The target was an HPr family phosphocarrier protein from Dorea.

Target sequence: MIKMNVKFETPEQLVEFSRMCQKVEADTLIEDTAHKLIIDGKSVMGMMTVTLNQKMIFVVDVSDAEEVVHTFEKFRTEEAVQKQNLG

Starting binder sequence: NNSNSPNRTFRLGVEVVENEKGEPQVDFYISPEEGESTEEDLREVFEHLSEAIKKNGEELVDPEITVNAFEVDGIQYSVIRAILKPLEEQQQ

Co-folded model of the target and the binder:
Amino acid sequence: MIKMNVKFETPEQLVEFSRMCQKVEADTLIEDTAHKLIIDGKSVMGMMTVTLNQKMIFVVDVSDAEEVVHTFEKFRTEEAVQKQNLG
Amino acid sequence: NNSNSPNRTFRLGVEVVENEKGEPQVDFYISPEEGESTEEDLREVFEHLSEAIKKNGEELVDPEITVNAFEVDGIQYSVIRAILKPLEEQQQ
């Protein structure tokens, strides 16, 4: 299971994210911890209920999700961008 | 038993269908991750969904709440049904 921090700034990003989720066979979920909701990432209309400009947690139930992390990197937020691990 | 955490999380599914008037009707399928849903839980969820939808330029009108409307694979789902309209259409 993979969790990564994501954030959406526009409704267009929500639609794009959802279409990308639809290409993933595993369950793709958005956790809105502030509002205690779990939203199906494959649902375009469900994603439209996501609060813009707020950190969400993207959850994908796979054991090795390197491809998923790479694919969804454009939505990643916080210090989730690849950085030096040396300090 | 209130061992249910006040932080209980709900799974949200959404479907849009066209009603008899040709308007988009939104069905929100809501199931708790643990425990049971109440009508008050669904009203709180609806209020949040309504606010979130407004930030995307639309509004939910004429909501109808059905608690524990159906079950799939042992998961109970409640439904909030509403009409999806553009926020504040221009008055003529």
């Amino acid at each position: 299971m993979i969790k990564m921090n994501v954030k959406f700034e526009t409704p267009e990003q929500l639609v794009e994210f959802s279409r990308m989720c639809q290409k993933v066979e595993a369950d793709t979920l958005i956790e809105d911890t502030a509002h205690k909701l779990i939203i199906d990432g494959k649902s375009v209309m469900g994603m439209m209920t996501v609060t813009l400009n707020q950190k969400m947690i993207f959850v994908v139930d796979v054991s090795d999700a390197e491809e998923v992390v790479h694919t969804f990197e454009k939505f990643r937020t916080e210090e989730a961008v690849q950085k030096q691990n040396l300090g | 038993n209130n061992s249910n955490s006040p932080n209980r999380t709900f799974r949200l599914g959404v479907e849009v269908v066209e009603n008899e008037k040709g308007e988009p009707q939104v069905d929100f399928y809501i199931s708790p991750e643990e425990g049971e849903s109440t009508e008050e839980d669904l009203r709180e969820v609806f209020e949040h969904l309504s606010e979130a939808i407004k930030k995307n330029g639309e509004e939910l009108v004429d909501p109808e709440i059905t608690v524990n409307a159906f079950e799939v694979d042992g998961i109970q789902y409640s439904v909030i049904r509403a009409i999806l309209k553009p926020l504040e259409e221009q008055q003529q």

All structures and changes in binding described here were computed, and none was measured.

The first mutant, L to Y at position 49, was predicted to bind more weakly than the starting design, which remained the reference. L49, in the binder's first helix, had rested against target T49. With tyrosine, the binder could not be placed reliably, perhaps because the larger ring did not fit there.

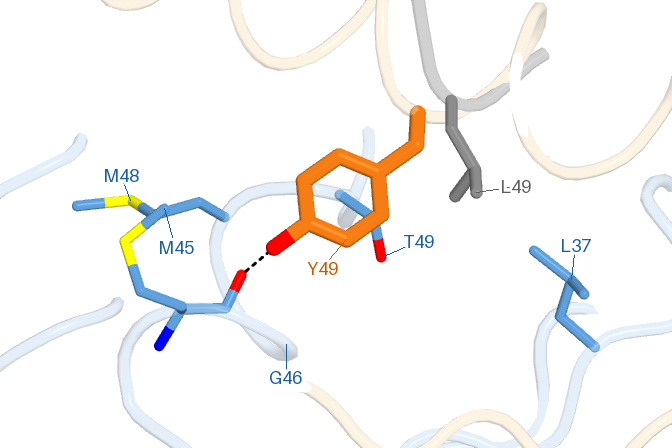
L to Y at position 49, with the old side chain gray, the new one orange, and target residues including L37, M48 and T49 blue. Throughout, dashed lines are the polar contacts of just the one model drawn; the text goes by what most predictions agree on, which may be fewer bonds.

R to W at position 8 with V to L at position 14: predicted binding deteriorated. Binder loop residue R8 had only grazed target K36, whereas V14, in the first strand, had lain against target M45 and G46. The mutant gave no dependable model of the complex. Leucine may have crowded the target helix, but the two substitutions could not be judged separately.

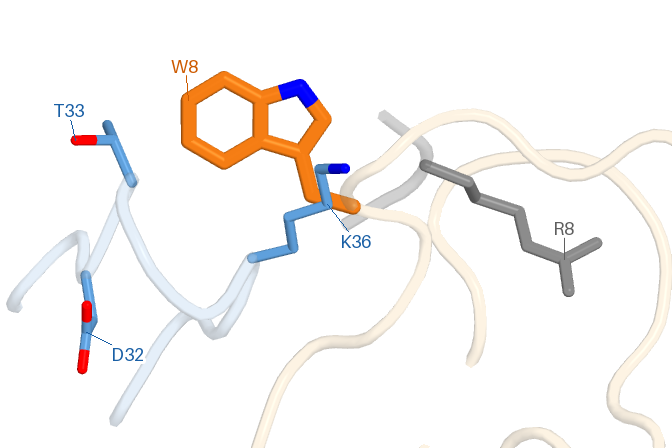
R to W at position 8, overlaid on the reference pose near target D32, T33 and K36.

Binding with F to N at position 28 was predicted to worsen. F28, in the binder's second strand, had hardly reached target T49, so direct contact did little to explain why the mutant's placement became uncertain. The ring may have supported the binder's own core, a job poorly suited to a small polar amide.

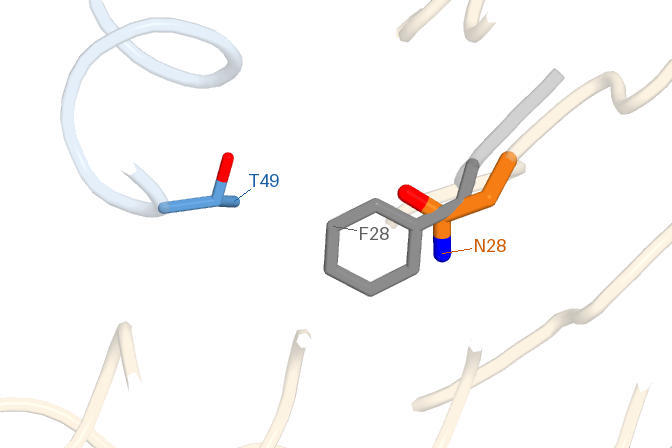
F to N at position 28, beside target T49.

The mutant combining R to W at position 11 and V to I at position 45 was expected to bind more strongly, and it became the reference. In the binder's first strand, R11 had touched target I38, and W11 reached both I38 and L29. In its first helix, I45 met target L37 as valine had. Both substitutions offered more nonpolar surface to nonpolar partners, so either could have supplied the gain.

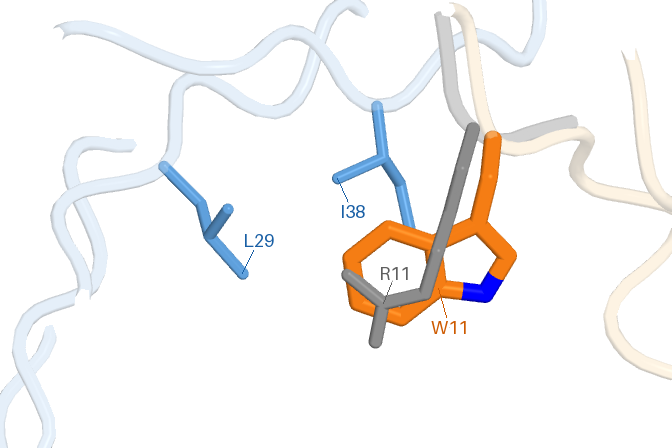
R to W at position 11, with target L29 and I38.

N to F at position 56: predicted binding improved greatly, and the substitution was carried forward. N56, in the binder's first helix, had leaned on target M48. Phenylalanine kept that contact and extended to target P11 and L14, probably covering a hydrophobic patch that asparagine was too short and polar to use. Next door, binder K55 gained a hydrogen bond to the backbone of target M48 and a contact with target L52.

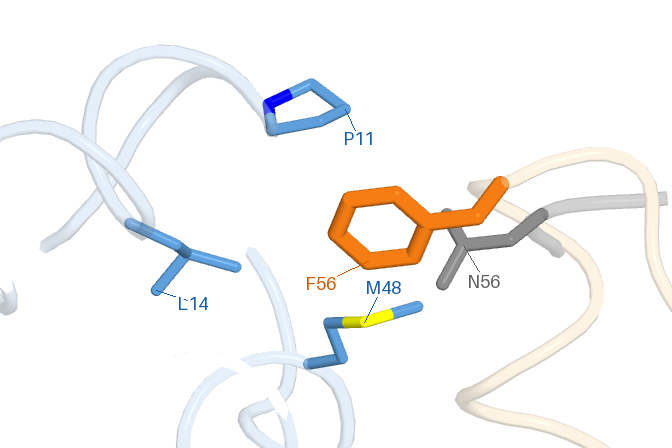
N to F at position 56, with target P11, L14 and M48.

Binding with W to R at position 11 and K to L at position 55 was predicted to weaken. Arginine kept target I38 but gave up L29. Leucine, on the binder's helix, still touched target L52 but had no polar group to replace the hydrogen bonds from K55 to the target backbone at M48 and V50. This mutant alone could not show which loss mattered.

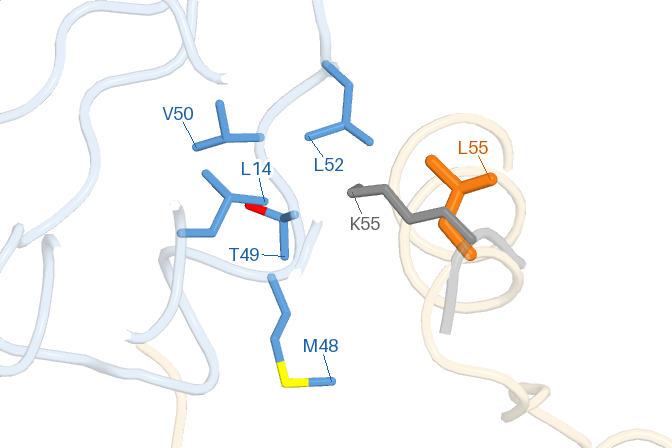
K to L at position 55, near target M48, V50 and L52.

The mutant with I to W at position 53 was expected to bind less well than the reference. I53, in the binder's first helix, had contacted only target M48, while tryptophan also reached M45 and T49. Touching more of the target was evidently not enough, and the bulky indole may have fitted awkwardly between the two proteins.

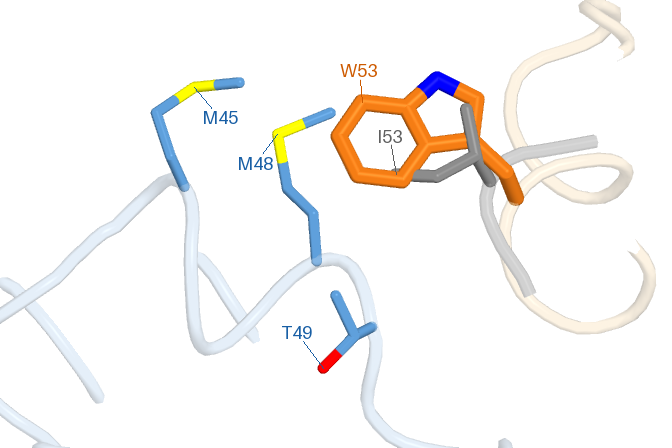
I to W at position 53, with target M45, M48 and T49.

V to R at position 14 with H to I at position 48: predicted binding deteriorated sharply. No trustworthy bound arrangement emerged. A long, charged side chain replaced the valine that had sat on target M45 and G46, and isoleucine could not reproduce the hydrogen bonds from binder helix residue H48 to target H35 and the backbone of T49. Either change could have been responsible.

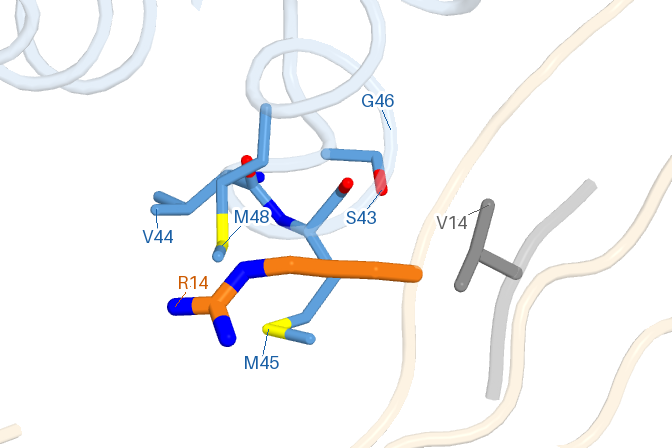
V to R at position 14, overlaid on the reference pose near target S43, M45 and G46.

Binding with I to Y at position 53 was predicted to improve, and this mutant became the reference. Like tryptophan, tyrosine added target M45 and T49 to the existing M48 contact, but it also formed a hydrogen bond to the backbone of M45. A single ring tipped with a hydroxyl seemed to match both the available space and a polar atom beside it.

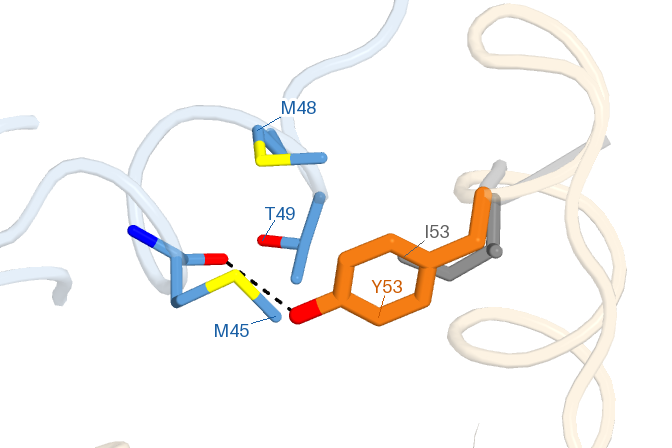
I to Y at position 53, with target M45, M48 and T49.

The mutant with L to I at position 49 was expected to bind on par with the reference, so leucine stayed. Both isomers rested against target T49. Together with the earlier tyrosine result at position 49, this suggested that the site suited a medium-sized aliphatic side chain, wherever it branched.

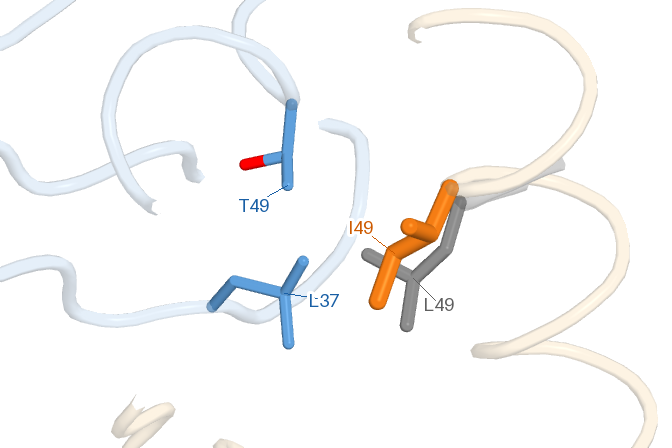
L to I at position 49, near target L37 and T49.

W to R at position 11, this time alone: predicted binding held steady, and the reference kept tryptophan. Arginine retained target I38 but lost L29, and binder L12 lost its contact with target L37, all at little apparent cost. This hinted that positions 45 and 55 had driven the earlier paired results involving position 11, although the surrounding sequence had since changed.

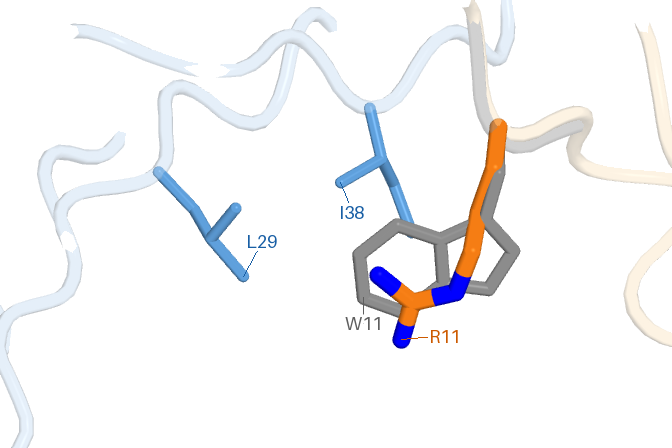
W to R at position 11, with target L29 and I38.

Binding with W to I at position 11 was predicted to worsen. Isoleucine likewise kept target I38 and lost L29, and binder L12 again parted from target L37. Since arginine had tolerated the same losses, the contacts did not explain the difference. A longer side chain may simply have covered target I38 better.

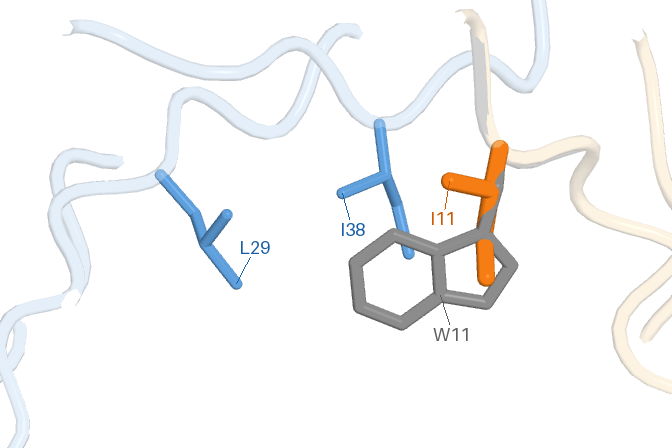
W to I at position 11, with target L29 and I38.

The mutant with F to D at position 10 was expected to bind far more weakly. F10, in the binder's first strand, had made backbone-to-backbone hydrogen bonds with target K36 and I38, and with aspartate no convincing complex was found. Aspartate has the same backbone groups, but it is charged and a poor strand former, so it may have unsettled the structure that positioned them.

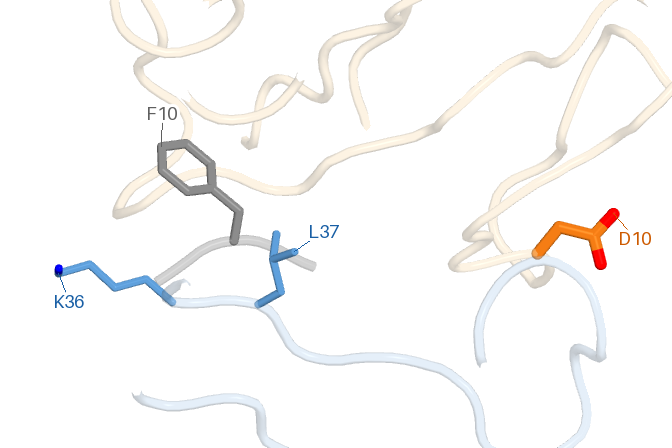
F to D at position 10, overlaid on the reference pose near target K36 and L37.

Y to F at position 53: predicted binding declined. Phenylalanine still lay against target M45 and M48, but lost the T49 contact and the hydrogen bond to the M45 backbone. Because the two side chains differ only by a hydroxyl, this was the most direct evidence that the group contributed to tyrosine's advantage.

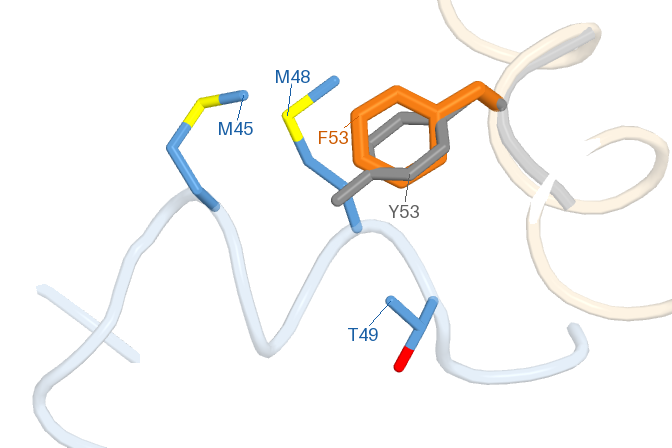
Y to F at position 53, with target M45, M48 and T49.

Binding with K to H at position 55 was predicted to weaken. Histidine preserved the contact with target L52 but not the hydrogen bonds to the target backbone at M48 and V50, just as leucine had. Histidine can donate hydrogen bonds, but it probably lacked the reach and flexibility that brought lysine's amino group to those carbonyls.

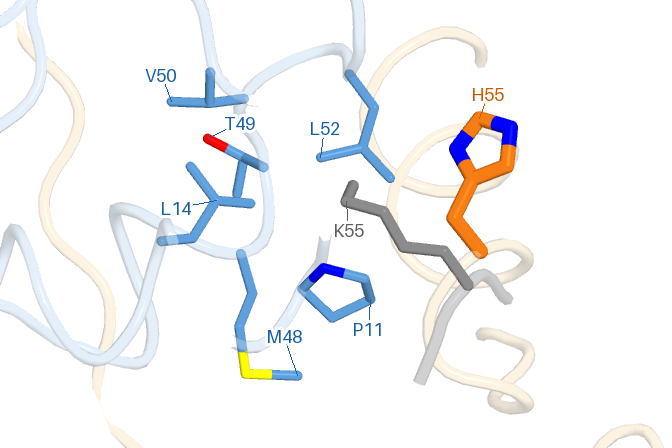
K to H at position 55, near target M48, V50 and L52.

The mutant with F to L at position 10 was expected to bind much more weakly than the reference. Leucine kept the backbone hydrogen bonds to target K36 and I38 and even added a contact with L37. Elsewhere, however, binder T9, L12 and E33 lost touch with target K36, L37 and I38, respectively. Hydrophobicity alone seemed insufficient, and the aromatic ring may have held the surrounding binder in shape.

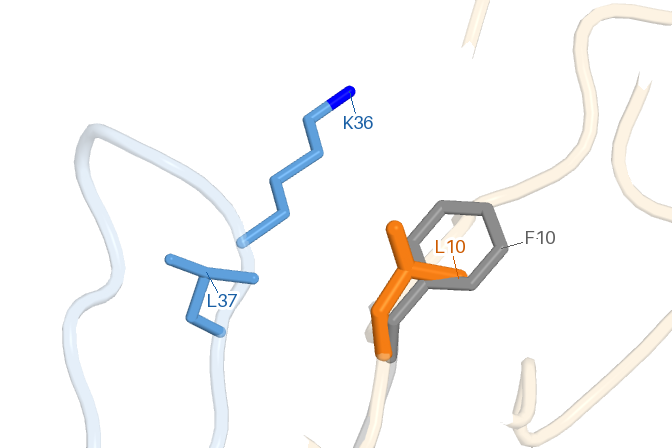
F to L at position 10, with target K36 and L37.

V to Y at position 14: predicted binding fell steeply. Tyrosine kept valine's partners, target M45 and G46, and added S43 and a hydrogen bond to the M45 backbone, so lost contacts were not the explanation. Glycine lets a partner approach a helix closely, and a large side chain there may have strained the fit. The paired mutants carrying leucine or arginine here were consistent with that reading.

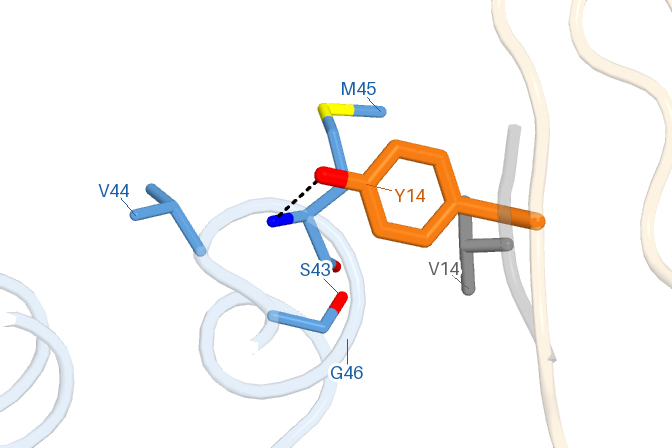
V to Y at position 14, with target S43, M45 and G46.

Binding with F to S at position 10 was predicted to worsen greatly. Serine held no consistent contact with the target, where phenylalanine had paired with the backbone of K36 and I38. The binder shifted, and its E33 lost contact with target I38. Charged, aliphatic and small polar replacements had all fared badly, pointing to a structural role for the ring.

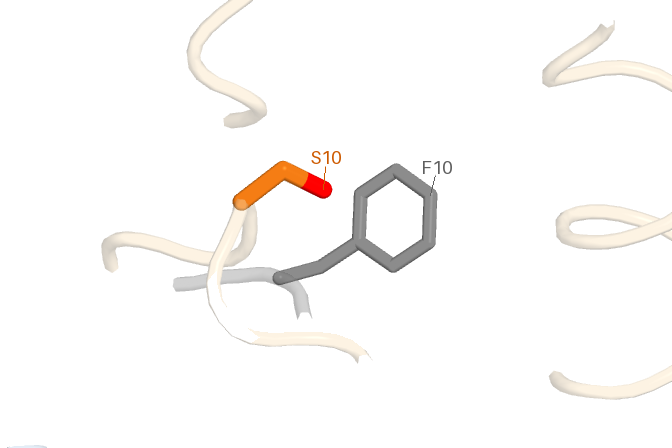
F to S at position 10, with the reference binder overlaid on the new pose and no target residue near enough to draw.

The mutant combining Y to Q at position 53 and L to K at position 84 was expected to bind far more weakly. Glutamine only brushed target M48, giving up tyrosine's packing against M45, M48 and T49 and its hydrogen bond. Position 84, in the binder's sixth strand, was at the fringe of target M45 with either residue. Losing tyrosine was the more visible cause, but a cost from the new charge could not be excluded.

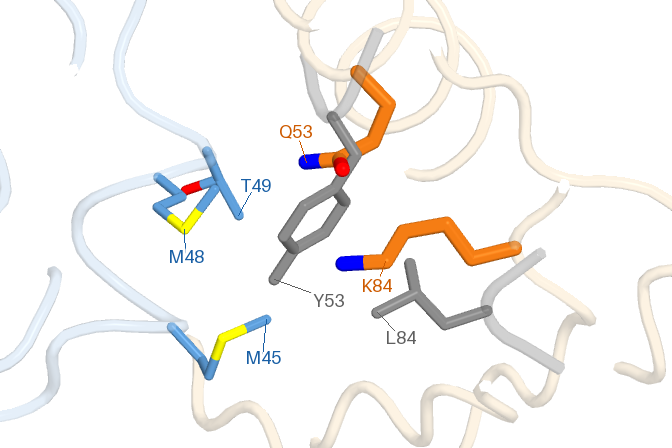
Y to Q at position 53 and L to K at position 84, near target M45, M48 and T49.

The best design overall carried R to W at position 11, V to I at position 45, I to Y at position 53 and N to F at position 56. It was predicted to bind far better than the start, and its interface was modelled with confidence.

Final binder sequence: NNSNSPNRTFWLGVEVVENEKGEPQVDFYISPEEGESTEEDLREIFEHLSEAYKKFGEELVDPEITVNAFEVDGIQYSVIRAILKPLEEQQQ

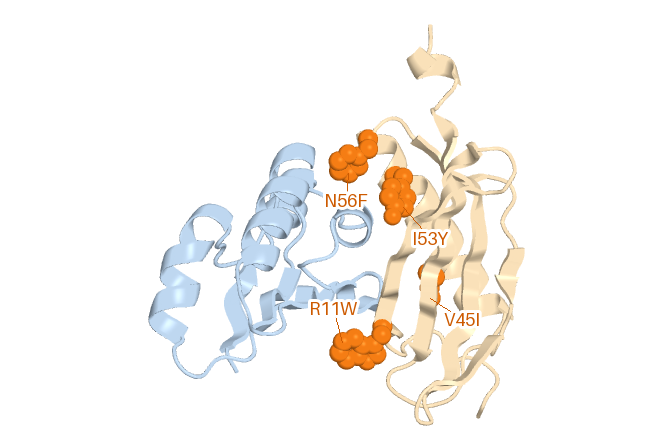
The final complex, with the target pale blue, the binder pale orange and the side chains that differ from the start as orange spheres.

The predictions favored a binder that engaged this target with both a strand and a helix. On the strand, binder F10 and L12 paired with the target backbone at K36 and I38, and phenylalanine was strongly preferred at position 10 even though its contacts ran through the backbone. Position 11 accepted tryptophan or arginine more readily than isoleucine, and position 14 did best with a compact valine against target M45 and G46.

On the helix, the predictions favored phenylalanine at position 56 over target P11, L14 and M48, with tyrosine at 53 and lysine at 55 donating hydrogen bonds to the target backbone. Leucine or isoleucine suited position 49. Binder I45 against target L37, and binder H48 bonded to target H35, were supported only by paired substitutions. The changes to avoid were extra bulk at positions 14 and 49, tryptophan at 53, loss of the hydrogen bonds at 53 and 55, and removal of the rings at 10 and 28, which probably supported the binder's own shape.